# A minibinder against a Nocardiaceae alpha/beta hydrolase

How do you grip a surface where greasy side chains lie among charges and loop backbone? Covering the hydrophobic parts releases water, but any polar group buried along the way needs a new partner. That is the problem posed by this site on an alpha/beta hydrolase from Nocardiaceae.

Here is the target: MVRTPDGTPGGLTVETPSLYVREIGSGPRTVVLLHGFSDHGGTWCKVEPALAEQHRILVVDLPGFGRSSHHWTAPVLDHYVDVLDDLLADIPEPVSFVGNSLGAVTSLLFASTHPSRVDRVVLADMPGMTGIPRLWTRGAQVPTAISRALALPVPAPVMQRAIGALYARAAMHRPERMDSAVRAAFSANFATRKQIDTMLAVGRRAIGELGRLPIPAMVHALDMPALLIWGAHDRLTPAHAARRVAVGSKRRVVVIPDAGHCPQLDAPSEFLAAVLPFLE

And here is our starting binder, 91 residues long: MKLNDLSFKSPDLSKQFVKFFLLGLKLEREEKNGEKEPLTEKDRQIARNFIKAVKKDATPEEKKDLKKYYLYQKRYFDDDEIIDELDDVFG

Backbone model:
């Protein structure tokens, strides 16, 4: 974890930290923001100012992504929970989580296994309520050597551009509306083959692990208030999953009409309208 | 057993089963990875809370479903006392 006394990245040398975390804002409650597969903490950029007005927020790059270490351990989801447990060891009060996609699954698993550490959870565009797409599981079964061989003739800059374009198409209802600075910040995380290889390896393991979790049962067994959000135009985790949620005093569901897989980027005002009152 | 259809009438039973299920997955992965450790006291407490919830709240039909799951996962619990307690519940 990298923090300095004045909040700037510090030191005479720069090393990739085991866990890269940005701390922003202040308040009586801490909110942890967890990005999805392939993504990074920059996914929260449009909502950070509003959240930071009322909360101390911790914007995490999960291991294998963004500015965090490319060292990761299987089981990936257990490793993420352990890393978050260590991060929160110095924070005695329960925290809230806001997670997108893989980050939502990670939030759910942490809240299920450490319920006394969690005040409330926001689960955005979470896979698993209606099963895992067969295309994802079939893609995860492709051997690593075959995947590398197929990618070997493609120059890294071409792969980087393709990954950025796929990200925009997944994240946004209308990909052309993605801020070029947001897309550039995402793409910068895939400048090298090592970064791309890490993404693929983590994704393969995480999909397999996700398929063994009883996601609907876990959601319905949560001890704390939960807000579940889907973008109505999510191409990866379709919003019809919202119908599986047993709504009640502790569970609320919002479907954002004009948003894709990353409503925090695609419809930040509507995302905040749901999330800010829920976190108070 | 279908993971997406897994539910019980008692909220407490559902919560304790989720914790027990996640423990079972952890133990399975540890054994398959050659990292098997004896159950911790925290692990034993998860199992005992589940046993208590089954005794208190499980219907006969739910108990049959839970027994099927337990018999599959039993091999990963390396603790004779906990195994005896689970065996007694599911008879």
């Amino acid at each position: 974890m990298v923090r300095t006394p004045d909040g700037t990245p510090g030191g005479l040398t720069v090393e990739t930290p085991s866990l890269y975390v940005r701390e922003i804002g202040s308040g009586p409650r801490t909110v942890v923001l967890l990005h999805g597969f392939s993504d990074h903490g920059g996914t929260w950029c449009k909502v950070e100012p509003a959240l930071a007005e009322q909360h101390r927020i911790l914007v995490v790059d999960l291991p294998g992504f963004g500015r965090s270490s490319h060292h990761w351990t299987a089981p990936v989801l257990d490793h993420y929970v352990d890393v978050l447990d260590d991060l929160l060891a110095d924070i005695p009060e329960p925290v809230s989580f806001v997670g997108n996609s893989l980050g939502a699954v990670t939030s759910l698993l942490f809240a299920s296994t450490h319920p006394s550490r969690v005040d409330r959870v926001v689960l955005a565009d979470m896979p698993g309520m209606t099963g895992i797409p067969r295309l994802w599981t079939r893609g995860a079964q492709v051997p690593t050597a075959i995947s590398r061989a197929l990618a070997l003739p493609v120059p890294a800059p071409v792969m980087q551009r393709a990954i950025g374009a796929l990200y925009a198409r997944a994240a946004m209802h209308r990909p052309e509306r993605m801020d070029s600075a947001v897309r550039a910040a995402f793409s910068a995380n895939f400048a090298t083959r090592k970064q791309i290889d890490t993404m693929l390896a983590v994704g393969r393991r995480a999909i397999g692990e996700l398929g063994r979790l009883p996601i609907p049962a876990m959601v319905h067994a949560l001890d704390m208030p939960a807000l579940l959000i889907w973008g109505a135009h999510d191409r990866l985790t379709p919003a019809h999953a919202a119908r599986r949620v047993a709504v009640g005093s502790k569970r609320r569901v919002v479907v954002i009409p004009d948003a894709g897989h990353c409503p925090q980027l695609d419809a930040p005002s509507e995302f905040l309208a749901a999330v800010l009152p829920f976190l108070e | 057993m279908k993971l997406n259809d897994l539910s019980f009438k008692s909220p407490d039973l559902s919560k304790q089963f989720v914790k027990f299920f996640l423990l079972g997955l952890k133990l399975e992965r540890e054994e398959k990875n050659g990292e098997k450790e004896p159950l911790t006291e925290k692990d034993r407490q998860i199992a005992r809370n589940f046993i208590k919830a089954v005794k208190k709240d499980a219907t006969p039909e739910e108990k049959k479903d839970l027994k099927k799951y337990y018999l599959y996962q039993k091999r990963y619990f390396d603790d004779d006392e906990i195994i005896d307690e689970l065996d007694d519940v599911f008879g």

Every structure here is computed, and every effect on binding is inferred from those models rather than measured. We compare each mutant with the reference, meaning the best design so far.

## The loop and the first helix

We begin with N4L and L22A together, and the mutant is predicted to underperform the reference by a wide margin. In the starting binder, the backbone of loop residue Asn4 hydrogen-bonds to the target's Arg244, while Leu22, in helix 1, rests against the target's Leu109 and Met218. The mutant cannot be placed reliably on the target. Shrinking Leu22 may remove useful hydrophobic contact, but we cannot separate the two mutations.

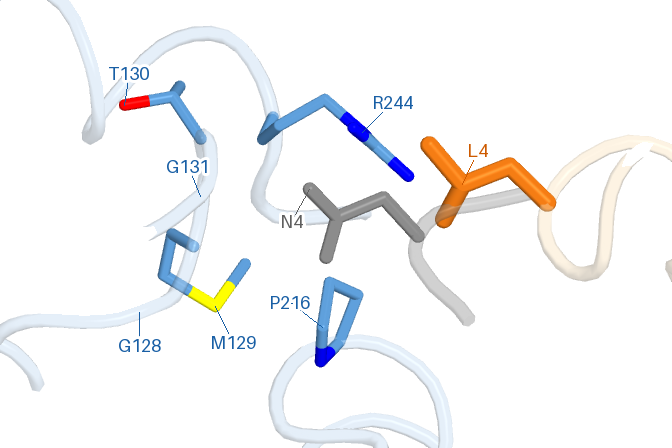
N4L laid onto the earlier design's pose, with the old side chain gray, the new one orange, and target residues including Gly128, Met129 and Arg244 blue. Dashes in these pictures mark polar contacts in a single prediction; the text goes by what most predictions agree on, which may be fewer bonds.

With S7R and Y72E, predicted affinity improves. The binder's Ser7 has no lasting target contact, whereas arginine reaches from the loop just far enough to graze the target's His220 and Arg244. Position 72, in helix 3, makes no stable contact either way. So little contact explains neither the gain nor which mutation supplies it. Both enter the reference.

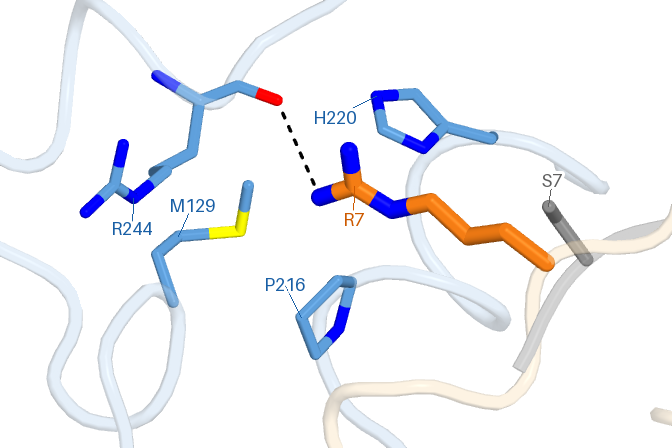
S7R with the target's Met129, Pro216, His220 and Arg244.

Now L25K, whose modelled engagement with the target intensifies greatly. Leu25, in helix 1, only brushes the target's Arg212 and Leu213, but lysine forms a salt bridge with its Asp78. The pose shifts: the binder's Arg7 hydrogen-bonds to the Met129 backbone, Phe17 meets Pro214, and Phe21 meets Leu213. Meanwhile the binder's Glu28 loses its salt bridge to Arg212, and Arg29 gives up its Pro75 contact and Asp78 salt bridge. Trading an underused leucine for a charge pair plausibly seats the helix better. We keep Lys25.

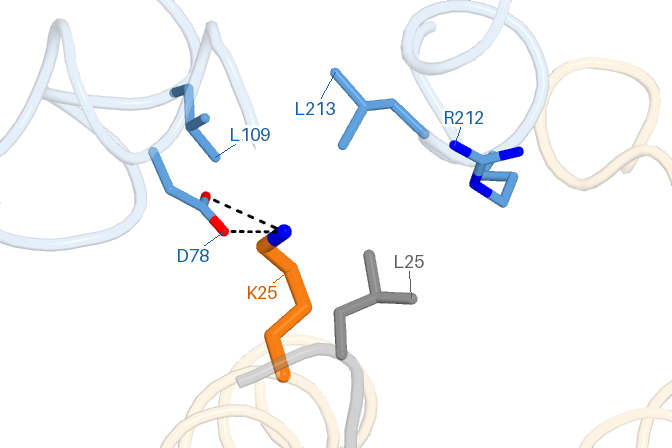
L25K with the target's Asp78, Leu109, Arg212 and Leu213.

Test R7Q, and the binder is expected to perform much like the reference. Arg7 bonds to the target's Met129 backbone and lies against Pro216, but also brings positive charge near Arg244. Neutral glutamine hydrogen-bonds to Arg244 instead. Lost contacts and relieved repulsion may roughly cancel. Arg7 stays.

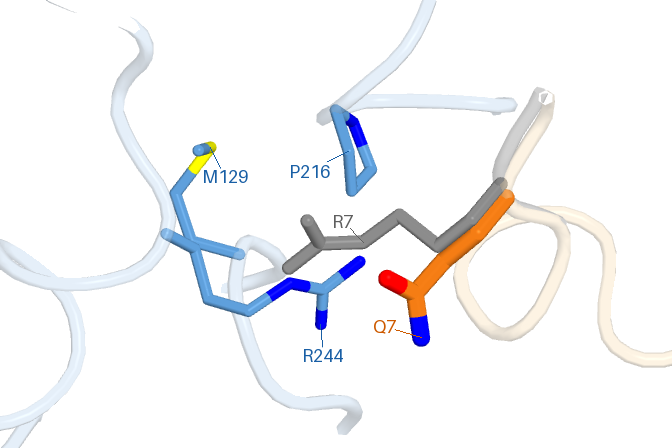
R7Q with the target's Met129, Pro216 and Arg244.

## Along the face of helix 1

For F21Y, predicted affinity is severely compromised. The binder's Phe21 covers the target's Leu213 and Pro214. Tyrosine keeps those contacts and adds a hydrogen bond to the Arg212 backbone, so contacts alone do not explain the loss. Perhaps the hydroxyl costs more to strip of water than that bond repays.

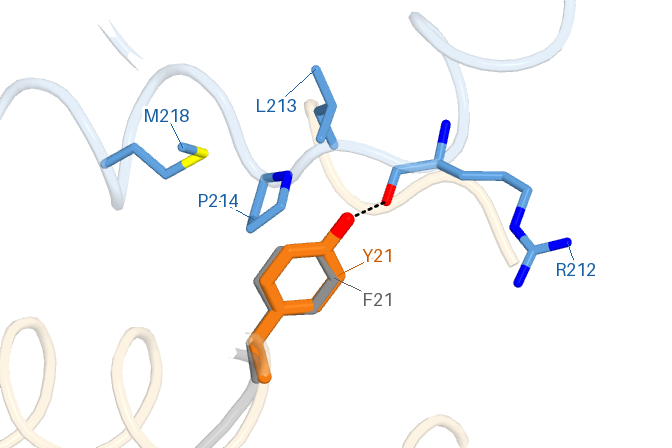
F21Y with the target's Arg212, Leu213, Pro214 and Met218.

The K15E mutant's engagement is predicted to fade sharply. The binder's Lys15 forms a salt bridge with Asp223, in a target loop, and glutamate puts negative charge beside negative charge. Elsewhere, the binder's Arg7 loses its bond to Met129, and Arg29 loses a salt bridge with the target's Asp82. The likely cause is attraction turned into repulsion.

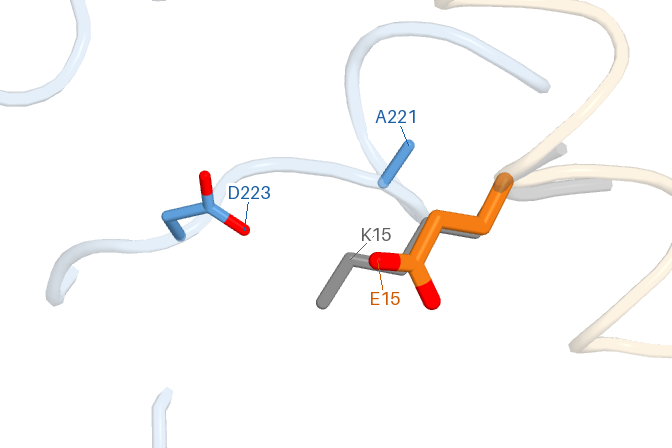
K15E with the target's Ala221 and Asp223.

Back at position 21, F21V underperforms the reference in the prediction. Valine still touches the target's Pro214 but no longer reaches Leu213. The binder's Leu22 and Lys25 pick up Thr113 and Leu213 respectively, while Val18 loses Ala221 and Arg7 loses its Met129 bond. Taken with tyrosine, this suggests that the spot suits a side chain both large and nonpolar.

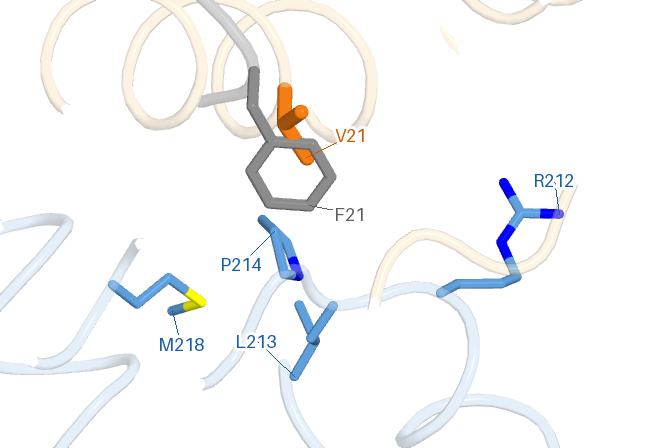
F21V with the target's Arg212, Leu213, Pro214 and Met218.

## The N-terminal loop and the start of helix 1

Pair D5H with L6F, and computed affinity drops steeply. The binder's Asp5 skims the target's Gly131, and histidine settles against it. Leu6 hardly reaches the target's Pro216, and phenylalanine only grazes Pro216 and Ala217. Arg7 again loses its Met129 bond. The rings may disturb the loop for little return, though we cannot blame either individually.

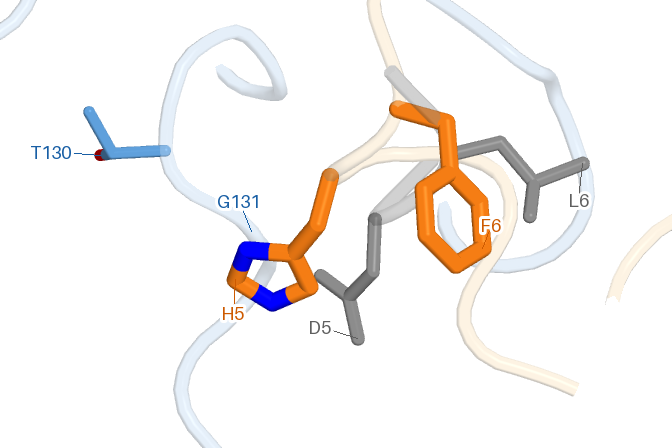
The D5H, L6F mutant with the target's Thr130 and Gly131.

With N4W, modelled engagement remains about steady. In the present reference, the binder's Asn4 hydrogen-bonds to the target's Leu210 backbone and pairs backbone to backbone with Leu213. Tryptophan instead lies against Thr130 and Gly131. The binder's Lys25 gains contact with Leu213, and Arg7 loses its Met129 bond. Broad packing apparently compensates for the missing hydrogen bonds, but we retain asparagine.

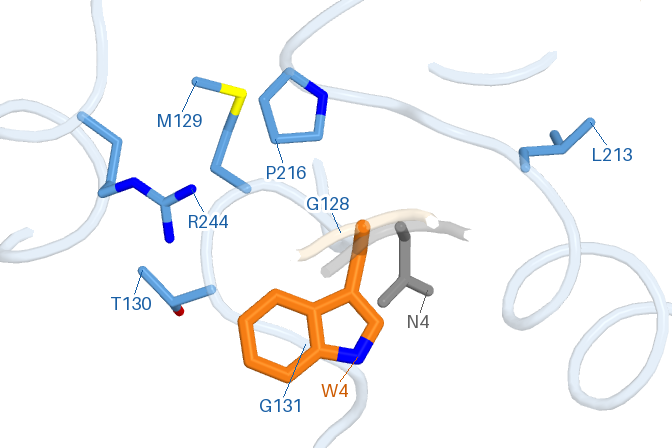
N4W with the target's Gly128 through Gly131, Leu213, Pro216 and Arg244.

Next is K15A, which is predicted to fall far short of the reference. Alanine cannot make the binder's salt bridge to the target's Asp223, and no trustworthy binding pose emerges. Alanine introduces no repulsion, so together with glutamate it suggests that the lysine itself helps anchor the helix.

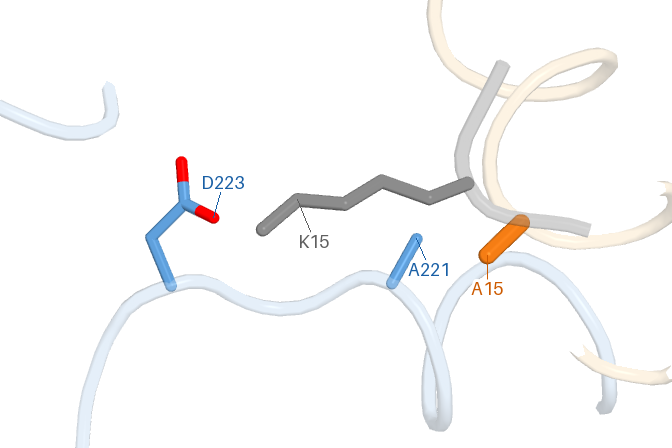
K15A with the target's Ala221 and Asp223.

For N4T, expected affinity is reduced. Threonine gives up the binder's bonds to Leu210 and Leu213 and leans on the target's Gly128, while the binder's Leu22 gains Thr113. Tryptophan loses those bonds without penalty, so their absence cannot be the whole explanation. Threonine may be too small to offer enough packing in exchange.

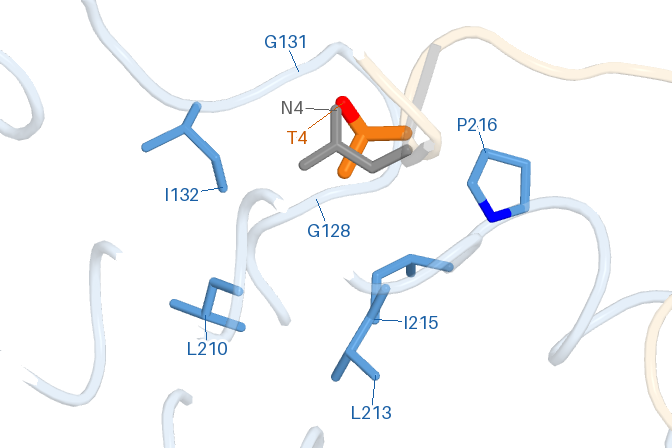
N4T with target residues including Gly128, Leu210 and Leu213.

The K2N mutant's engagement is predicted to strengthen. Lysine and asparagine alike make only glancing contact with the target's Gly211, so the contacts leave this gain unexplained. Asn2 joins the reference.

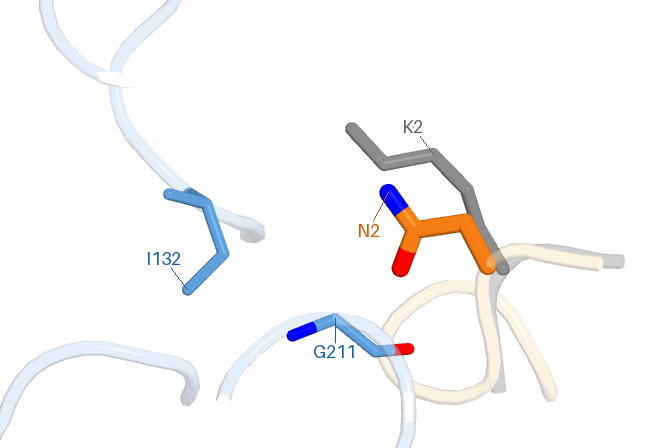
K2N with the target's Ile132 and Gly211.

## The ends of helix 1

Try P11Q, and the modelled binder outperforms the reference. Pro11, early in helix 1, has no persistent target contact. Glutamine lies against the target's His220 and hydrogen-bonds to its backbone. In the binder's loop, Leu3 gains Leu213, Asn4 exchanges Ile132 for Gly128, and Arg7 bonds to the Arg244 backbone. Glutamine offers reach and hydrogen-bond donors that proline lacks, and may also let the loop settle. We carry it forward.

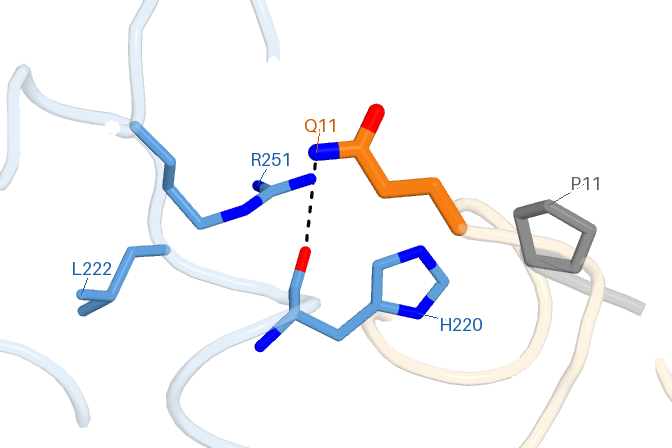
P11Q with the target's His220, Leu222 and Arg251.

With R29K, predicted affinity is essentially unaltered. Farther along the helix, the binder's Arg29 touches the target's Asp78 and forms a salt bridge with Asp82, whereas lysine only brushes Asp82. That bridge seems dispensable, at least while a positive charge remains nearby. Arg29 stays.

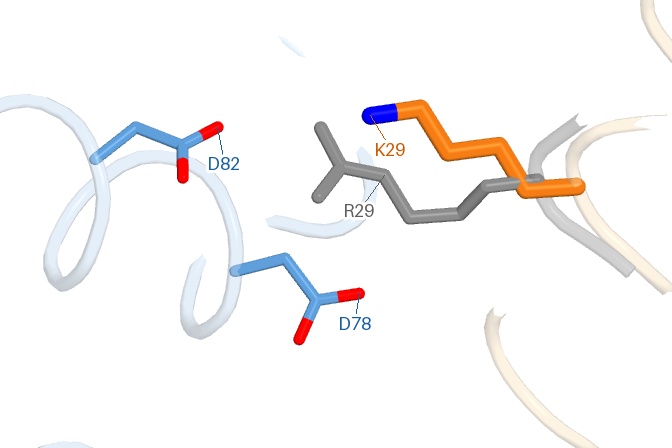
R29K with the target's Asp78 and Asp82.

With L6K and S14D together, computed engagement weakens greatly. The binder's Leu6 skims the target's Pro216 and Ala217, and Lys6 makes a backbone-to-backbone bond with Ala217. Ser14 hydrogen-bonds to the target's His220 and nestles against it and Ala221, whereas aspartate contacts Ala217 instead. The binder's Asp5, Arg7 and Lys25 gain contacts, but Leu3 loses its hold on Gly211, Arg212 and Leu213. A carboxylate may suit the snug serine site poorly, although either mutation could be responsible.

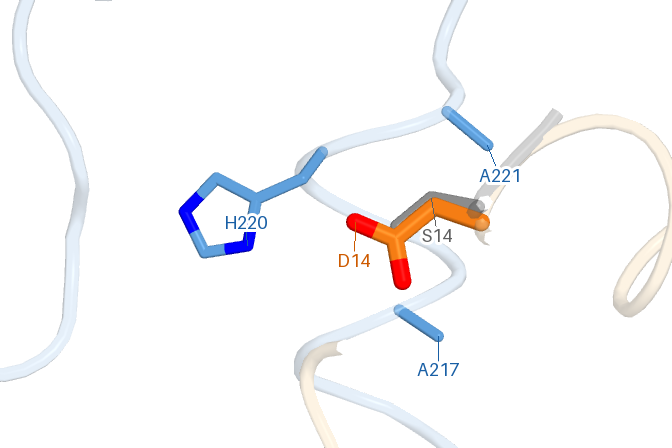
S14D with the target's Ala217, His220 and Ala221.

## The interface as a whole

Our best design carries K2N, S7R, P11Q, L25K and Y72E. It has a confidently modelled interface and is predicted to bind far better than the starting binder.

Its sequence is: MNLNDLRFKSQDLSKQFVKFFLLGKKLEREEKNGEKEPLTEKDRQIARNFIKAVKKDATPEEKKDLKKYYLEQKRYFDDDEIIDELDDVFG

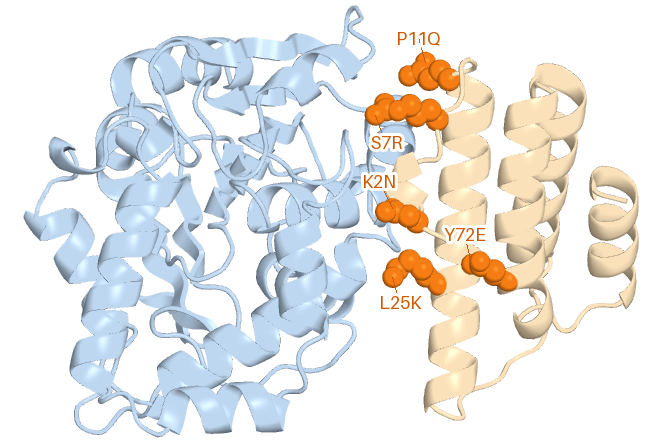
The final complex, with the target pale blue, the binder pale orange, and side chains that differ from the start as orange spheres.

So what does this target want? The predictions favor a nonpolar helix face flanked by positive charges. The binder's Phe17, Val18 and Phe21 cover the target's Leu213, Pro214, Ala217, Met218 and Ala221, with phenylalanine preferred at position 21 over tyrosine or valine. On either side, Lys15 pairs with the target's Asp223 and Lys25 with its Asp78. Position 29 accepts arginine or lysine.

Around the target's His220, the favored design places neutral hydrogen-bonding side chains, Gln11 and Ser14. The binder's loop bonds largely to target backbone, with asparagine preferred to lysine at position 2, asparagine or tryptophan at 4, and arginine or glutamine at 7.

The predictions disfavor reversing or removing the charge at position 15, adding a hydroxyl or losing bulk at 21, and threonine at 4. They also count against N4L with L22A, D5H with L6F, and L6K with S14D, though only as pairs.